Scientist: The target is an aspartate racemase from Lactobacillales, possibly just one domain. Its site is mostly helices and loops, mixing hydrophobic and charged residues.

Target: MEHFFSIIGGMGTIATESYVRLINSRVKIKCDQDYLNYILVNDAQIPDRTAYIKDHTQPDFFPALRSDVLSQAQLKPDFFVMPCNTAHYYYNELASLTDVPFLHMMRIAIHNFIDNYPNEKRLD

Starting minibinder: RRRRRDSEEELERMIIVVGAFFEAMSPSLYRRIMKKMRDFAESIDDDVSDEKIDDLFRSLLELMVEDEEERRQ

Predicted starting complex, target first:
């Protein structure tokens, strides 16, 4: 499978399913072969992100994510995407594991918002 | 020579993937995030440093954690 991306998911499983459905619904197709190539990692065993962020005596969710990113990086995806807002707590650490691009969804959102925000509405 | 076509396909995939990510957010979380980003944009002058963007991201992360706690109640 050439030219694929890896989805680091399972946080949670139903939210990951919904995200994948939205990806597929946004593709314009004439036949099944027009759909995108991806590998979905649905790792439901990743510890609770909010619990650890609020209380570091709870199980740390980094080791499971590290393992998933390293195993997928061996397959040479074009990029990583992680459909979990709070998991971006570890974005810098995860992105440093590999030369494969790791999309930072929240930084992309911030830059896009600022670039499109009208200057005339700024407080003068 | 397919370099130009390959670049267009990569951008199309990224647009789809990013668009799906924001469409998946709950409406209430999306509104809270947008309010915080608007307040940020109105508080800045001409230049936006990486430090300010990182500060905003960390503030948004706190908001996302609060949202998850509220949804558990």
């Amino acid at each position: 499978m050439e030219h694929f991306f890896s989805i680091i998911g399972g946080m949670g499983t139903i939210a990951t399913e919904s995200y994948v459905r939205l990806i597929n619904s946004r593709v314009k197709i004439k036949c099944d072969q027009d759909y995108l190539n991806y590998i979905l990692v649905n790792d439901a065993q990743i510890p609770d992100r909010t619990a650890y962020i609020k209380d570091h005596t709870q199980p740390d969710f980094f080791p499971a994510l590290r393992s998933d990113v390293l195993s997928q990086a061996q397959l040479k995806p074009d990029f990583f995407v992680m459909p979990c807002n709070t998991a971006h707590y570890y974005y810098n650490e995860l992105a440093s594991l590999t030369d494969v691009p790791f999309l930072h969804m929240m930084r992309i959102a911030i830059h896009n918002f600022i670039d499109n925000y009208p200057n005339e509405k700024r407080l003068d | 020579r397919r370099r130009r076509r390959d670049s267009e396909e990569e951008l199309e995939r990224m647009i789809i993937v990013v668009g799906a990510f924001f469409e998946a957010m709950s409406p209430s979380l999306y509104r809270r995030i947008m309010k915080k980003m608007r307040d940020f944009a109105e508080s800045i002058d001409d230049d936006v440093s990486d430090e300010k963007i990182d500060d905003l991201f960390r503030s948004l992360l706190e908001l996302m954690v609060e949202d998850e706690e509220e949804r558990r109640q």

Colleague: All structures and binding outcomes here are computed predictions, not measurements. Replacements are in the binder; residues with three-letter names are the target's unless I say otherwise.

Scientist: The first step is R13E, A20I, D54M and F57M. The old side chains respectively meet target Asp78, Tyr19, Arg107 and His88. Would you expect a looser hold?

Colleague: Yes, far looser, so the start remains the current lead. No reliable bound arrangement emerges. Removing two salt bridges and crowding position 20 may both contribute.

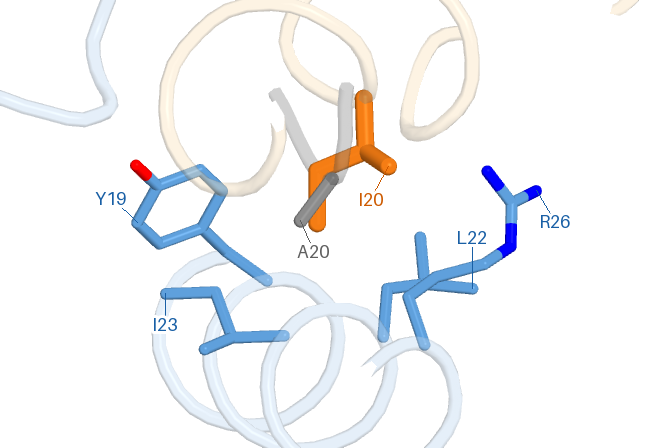
A20I beside target Tyr19, Leu22 and Ile23, with the old side chain gray, the new orange and target residues blue. Dashes in these pictures mark polar contacts in a single prediction; the text goes by what most predictions agree on, which may be fewer bonds.

Scientist: Next come R3Y, R5G, I15D and F57W. Only the phenylalanine has steady partners: His88, His104 and Met106. Does the binder hold differently?

Colleague: Yes, it is predicted to hold better, and becomes the current lead. Tryptophan keeps those partners, and tyrosine reaches Ile108. Either ring may bury more surface.

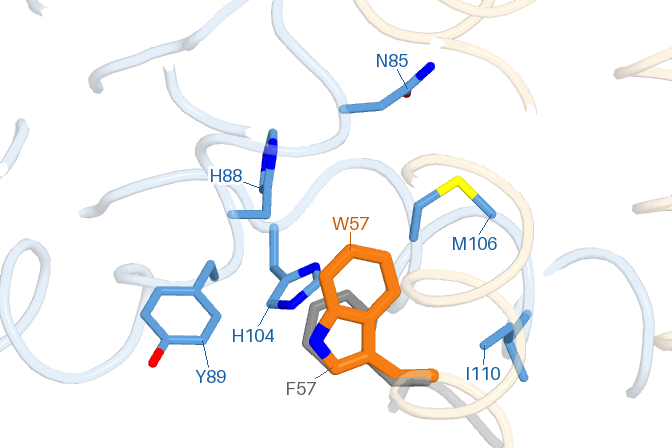
F57W among target His88, His104 and Met106.

Scientist: What is the expected outcome of M64R, V65S, E68T and R72H? The originals touch Asn85, Ile53, Thr50 and Asp48, respectively.

Colleague: Likely impaired. Arginine hydrogen-bonds to Thr50, but the other replacements lose contact, including the Asp48 salt bridge, probably loosening the binder's third helix.

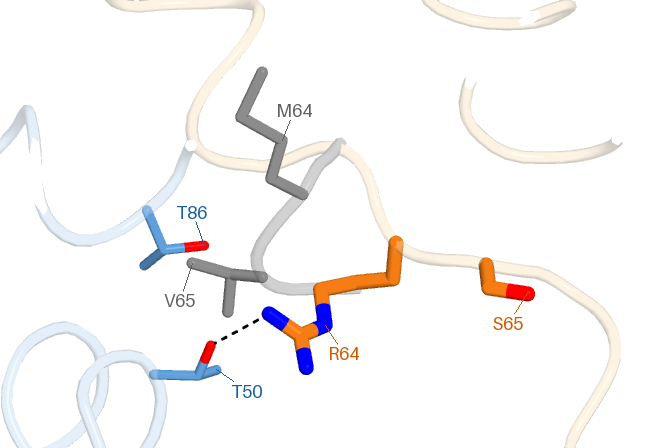
M64R and V65S near target Thr50 and Thr86, with the old binder overlaid on the new pose.

Scientist: D45A changes a loop residue with no steady partner. Should the hold loosen?

Colleague: No, the predicted hold is about the same, so the current lead stays. Alanine finds no partner either.

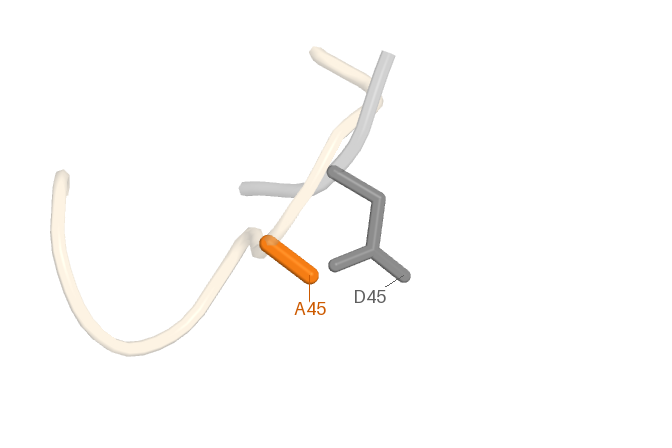
D45A, with no target residue nearby.

Scientist: Do F40K, D46S and E68D alter the hold? Phenylalanine lies against Ile114, aspartate is free, and glutamate hydrogen-bonds to Thr50.

Colleague: Yes, the modelled hold weakens. Lysine gives up the hydrophobic contact, while the new aspartate keeps the Thr50 bond but approaches negatively charged Asp48. Either could hurt.

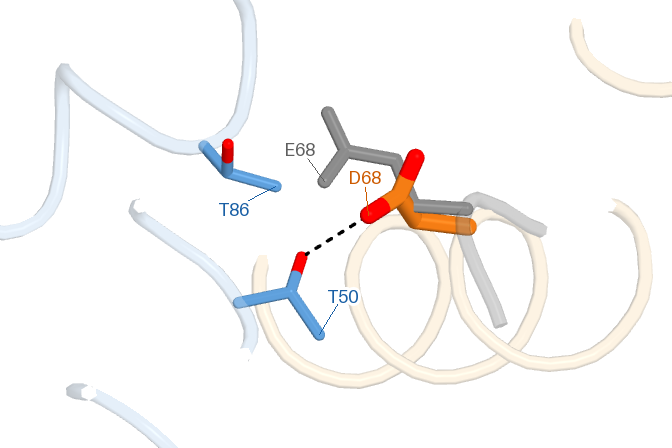
E68D near target Thr50 and Thr86.

Scientist: What do you expect from M37F, where methionine in the binder's second helix touches Ile110 and Phe113?

Colleague: Likely improved binding, and it becomes the current lead. Phenylalanine keeps both partners and adds Met106 and Ala109, suggesting that its broad ring fills this hydrophobic patch more fully.

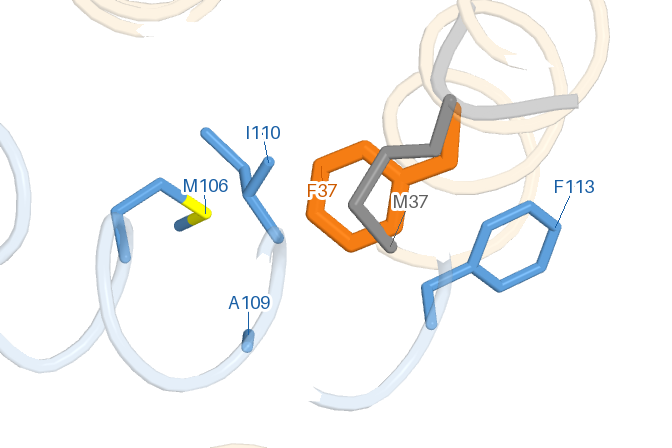
M37F against target Met106, Ala109, Ile110 and Phe113.

Scientist: Would A20W, E23F, M34E and I44F loosen the hold? Alanine sits against Tyr19, Leu22 and Ile23, glutamate pairs with Arg26, methionine meets Phe113, and isoleucine grazes Ile114.

Colleague: Yes, greatly, in the prediction. Tryptophan reaches toward Pro83 and Met105, positions 23 and 34 disengage, and position 44 meets Arg122. The bulky tryptophan may displace the binder's first helix.

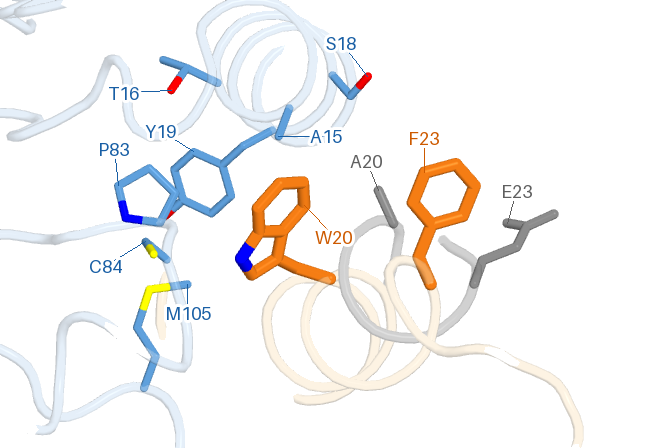
A20W and E23F with target Tyr19, Pro83 and Met105, the old binder overlaid.

Scientist: With R2Q, M34S and D50S, does the hold differ? Arginine is unengaged, methionine touches Phe113, and aspartate pairs with Arg107.

Colleague: Yes, it is predicted to be far weaker. None of the new residues makes steady contact. Lost packing and charge pairing may contribute, though they hardly explain so large a drop.

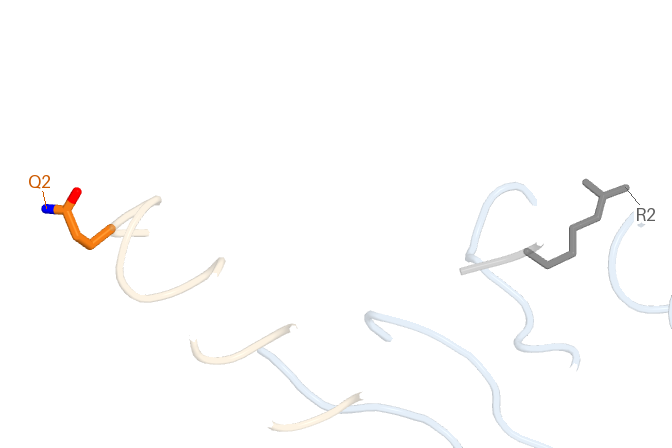
R2Q with the old binder overlaid and no target residue nearby.

Scientist: What is the forecast for G19I, I33L, F37Y and I53T? Glycine grazes Arg26, position 33 meets Met106, phenylalanine occupies its patch, and position 53 touches Arg107, Ile110 and His111.

Colleague: Likely much impaired. The new isoleucine meets Arg26 and leucine keeps Met106, but tyrosine loses Met106 and threonine retains only Ile110. Hydroxyl groups may suit this greasy surface poorly.

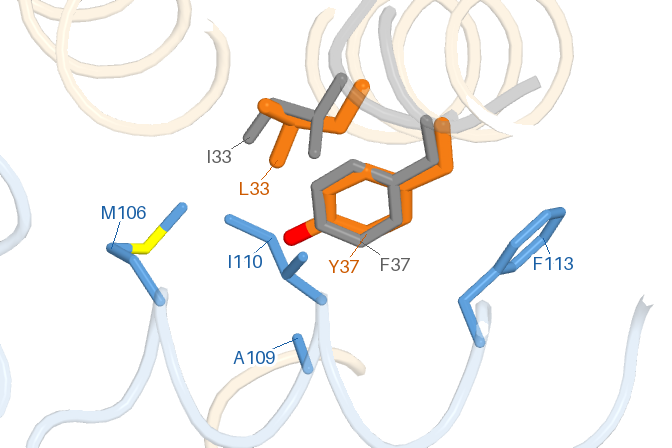
F37Y and I33L near target Met106, Ile110 and Phe113.

Scientist: Would R2Y, replacing that unengaged arginine, loosen the hold?

Colleague: No, the computed hold is similar, and the current lead stays. Tyrosine only brushes Leu103, probably too lightly to matter.

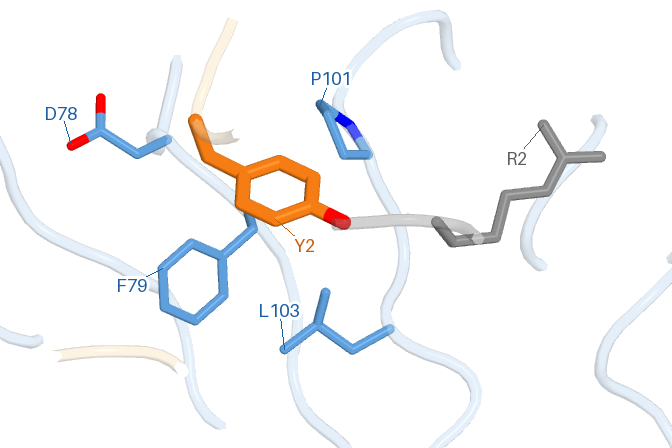
R2Y near target Phe79 and Leu103, the old binder overlaid.

Scientist: Do R13I, I16E, V18I and F22Y change the hold? These first-helix positions touch Asp78, Ile23, Ile108 and Met106, respectively, among others.

Colleague: Yes, the predicted hold weakens. Position 13 keeps only Leu36, while 18 retains its partners. Glutamate pairs with Arg26, and tyrosine bonds to Ala109's backbone. These polar gains may not repay lost packing on Ile23 and Met106.

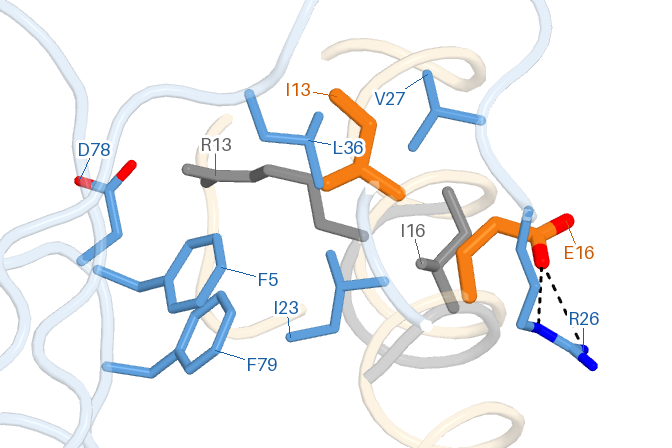
R13I and I16E near target Arg26, Leu36 and Asp78.

Scientist: What about R13L alone? Arginine bonds to His3's backbone, pairs with Asp78, and rests on Leu36 and Phe79.

Colleague: Binding is likely comparable, and the current lead stays. Leucine keeps just Leu36 and Phe79, suggesting that nonpolar packing can stand in for the polar links.

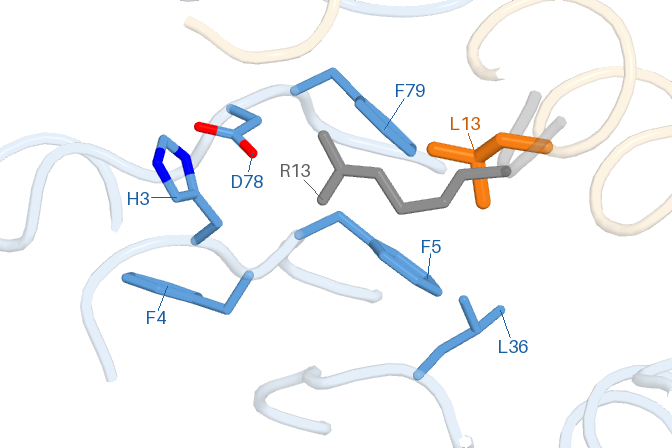
R13L beside target Leu36, Asp78 and Phe79.

Scientist: Would F37M, E42D and L61F loosen the hold? Phenylalanine fills its patch, glutamate bonds to Tyr117, and leucine touches Thr86 and Tyr89.

Colleague: No, the modelled hold is about equal, so none is kept. Methionine loses Met106 and Ala109, aspartate keeps the bond, and the new phenylalanine adds target Ile53. Loss and gain may cancel.

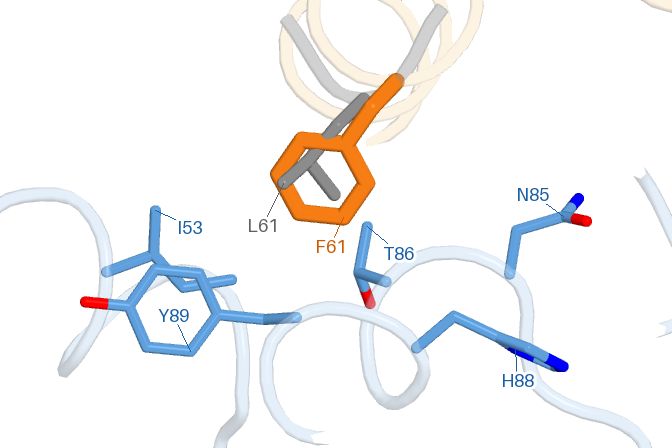
L61F near target Ile53, Thr86 and Tyr89.

Scientist: If we swap in M14K, L61F and M64I, is the hold different? Position 14 touches Leu103, 61 touches Thr86 and Tyr89, and 64 touches Asn85 and Met106.

Colleague: Yes, it is predicted to be tighter, making this the current lead. Lysine adds Phe79, phenylalanine again adds target Ile53, and isoleucine keeps only Asn85. Broader packing may explain it, though no single replacement can take the credit.

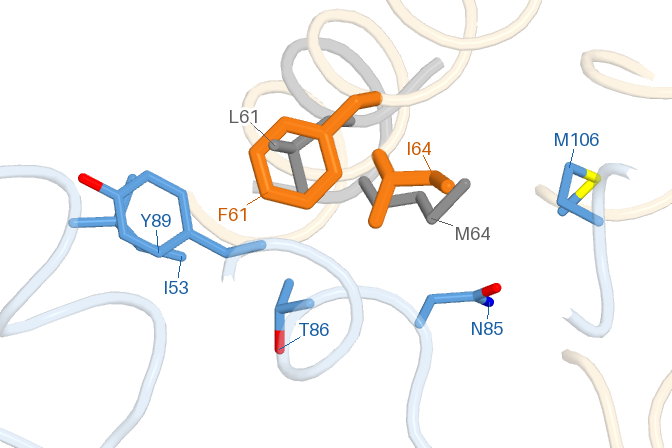
L61F and M64I near target Ile53, Asn85 and Tyr89.

Scientist: What is expected of R2E, A20G and E42D? Arginine is free, alanine nestles against Tyr19, Leu22 and Ile23, and glutamate bonds to Tyr117.

Colleague: Likely impaired binding. Neither new acid makes steady contact, and glycine scarcely reaches alanine's partners. Losing the methyl group may cost both packing and helix stability.

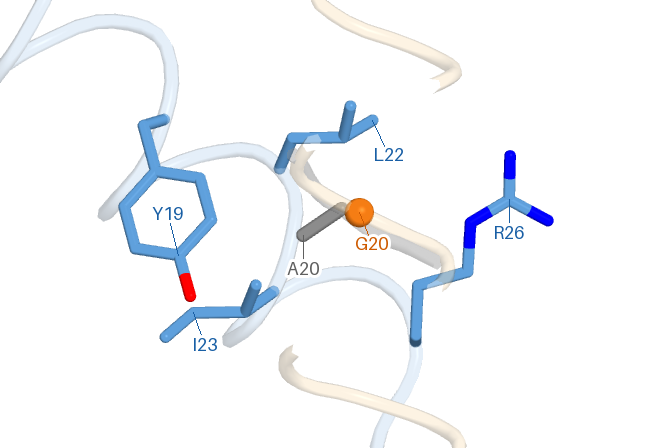
A20G beside target Tyr19, Leu22 and Ile23.

Scientist: Would D45A loosen this newer lead, whose loop aspartate still has no partner?

Colleague: No, predicted binding is about the same, and it is not kept. Alanine again stays clear of the target.

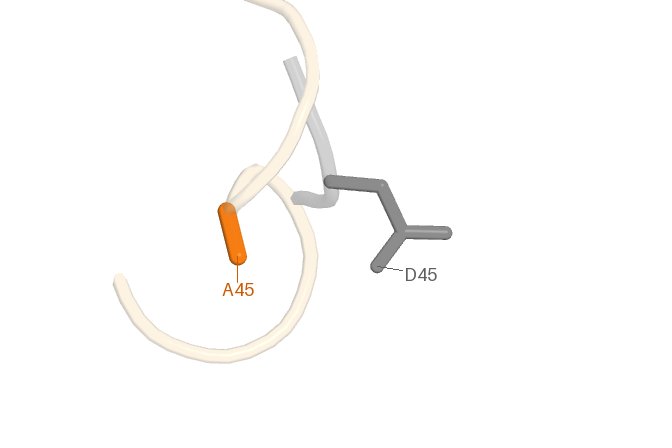
D45A, away from any target residue.

Scientist: Do G19A, F21G, R38P and F40L change the hold? Glycine's backbone bonds to Arg26, position 21 spans Tyr19, Pro83, Cys84, Asn85 and Met105, arginine meets Phe113, and position 40 meets Ile114.

Colleague: Yes, the computed hold is far weaker. Alanine touches Arg26 and leucine shifts to Phe113, but glycine makes only faint contact and proline none that lasts. An emptied pocket and a proline-distorted helix are plausible causes.

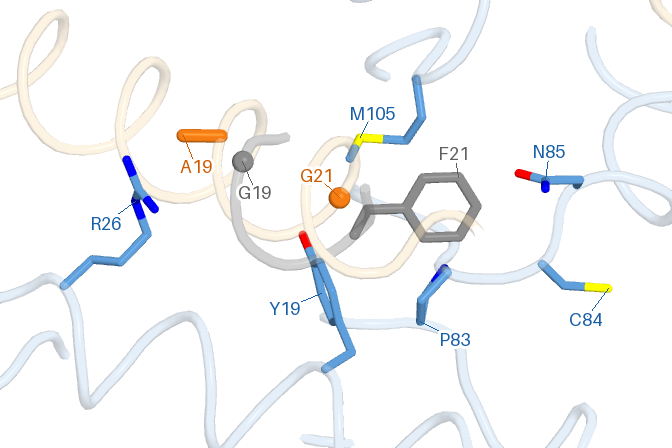
F21G and G19A near target Tyr19, Arg26 and Met105.

Scientist: What do you expect from R2E alone, at the free arginine?

Colleague: Likely comparable binding, so the current lead stays. Glutamate is also unengaged, which points to A20G or E42D for the earlier loss.

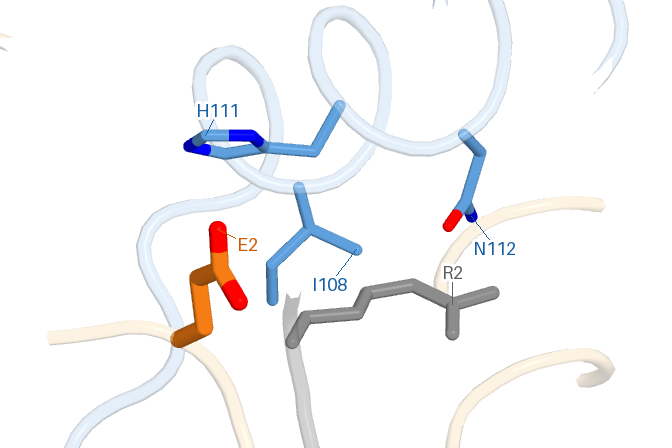
R2E with target Ile108, His111 and Asn112.

Scientist: Would R38K, E42L and W57F loosen the hold? Arginine touches Phe113, glutamate bonds to Tyr117, and tryptophan meets His88, His104 and Met106.

Colleague: Yes, it is predicted to loosen. Lysine and leucine touch Tyr117 without a hydrogen bond, and phenylalanine trades His88 for Arg107 and Ile110. The missing bond or the smaller ring may be responsible.

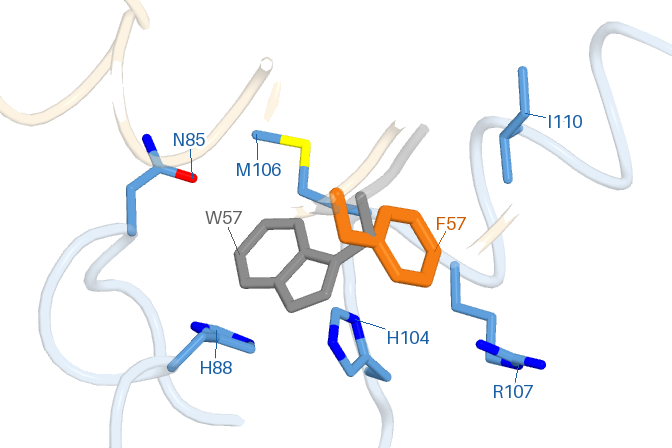
W57F among target His88, His104, Met106 and Arg107.

Scientist: Which design comes out best overall?

Colleague: The one carrying R3Y, R5G, M14K, I15D, M37F, F57W, L61F and M64I. It is predicted to bind far better than the start, with a confidently modelled interface.

Final design: RRYRGDSEEELERKDIVVGAFFEAMSPSLYRRIMKKFRDFAESIDDDVSDEKIDDLWRSLFELIVEDEEERRQ

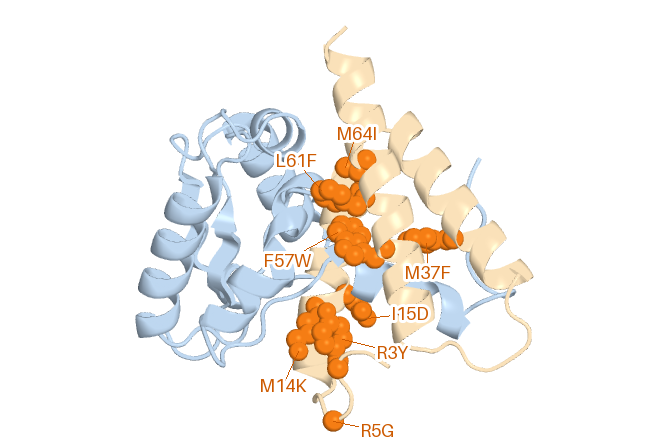
The final complex, target pale blue and binder pale orange, with side chains changed from the start as orange spheres.

Scientist: What does this target want from a binder?

Colleague: The predictions favor aromatic packing from all three binder helices. The clearest case is binder Phe37, against target Met106, Ala109, Ile110 and Phe113. Binder Phe21, Trp57 and Phe61 also appear to carry the interface, though their evidence comes from grouped replacements. With the same caveat, the predictions favor a small alanine at binder position 20, hydrophobic residues at 16, 40 and 53, and acids facing target Arg26 and Arg107.

They argue against polar groups in those hydrophobic patches, glycine or proline at packed helical positions, and bulk at position 20. Binder position 13 accepts leucine, while positions 2 and 45 tolerate the single replacements tried without a predicted gain.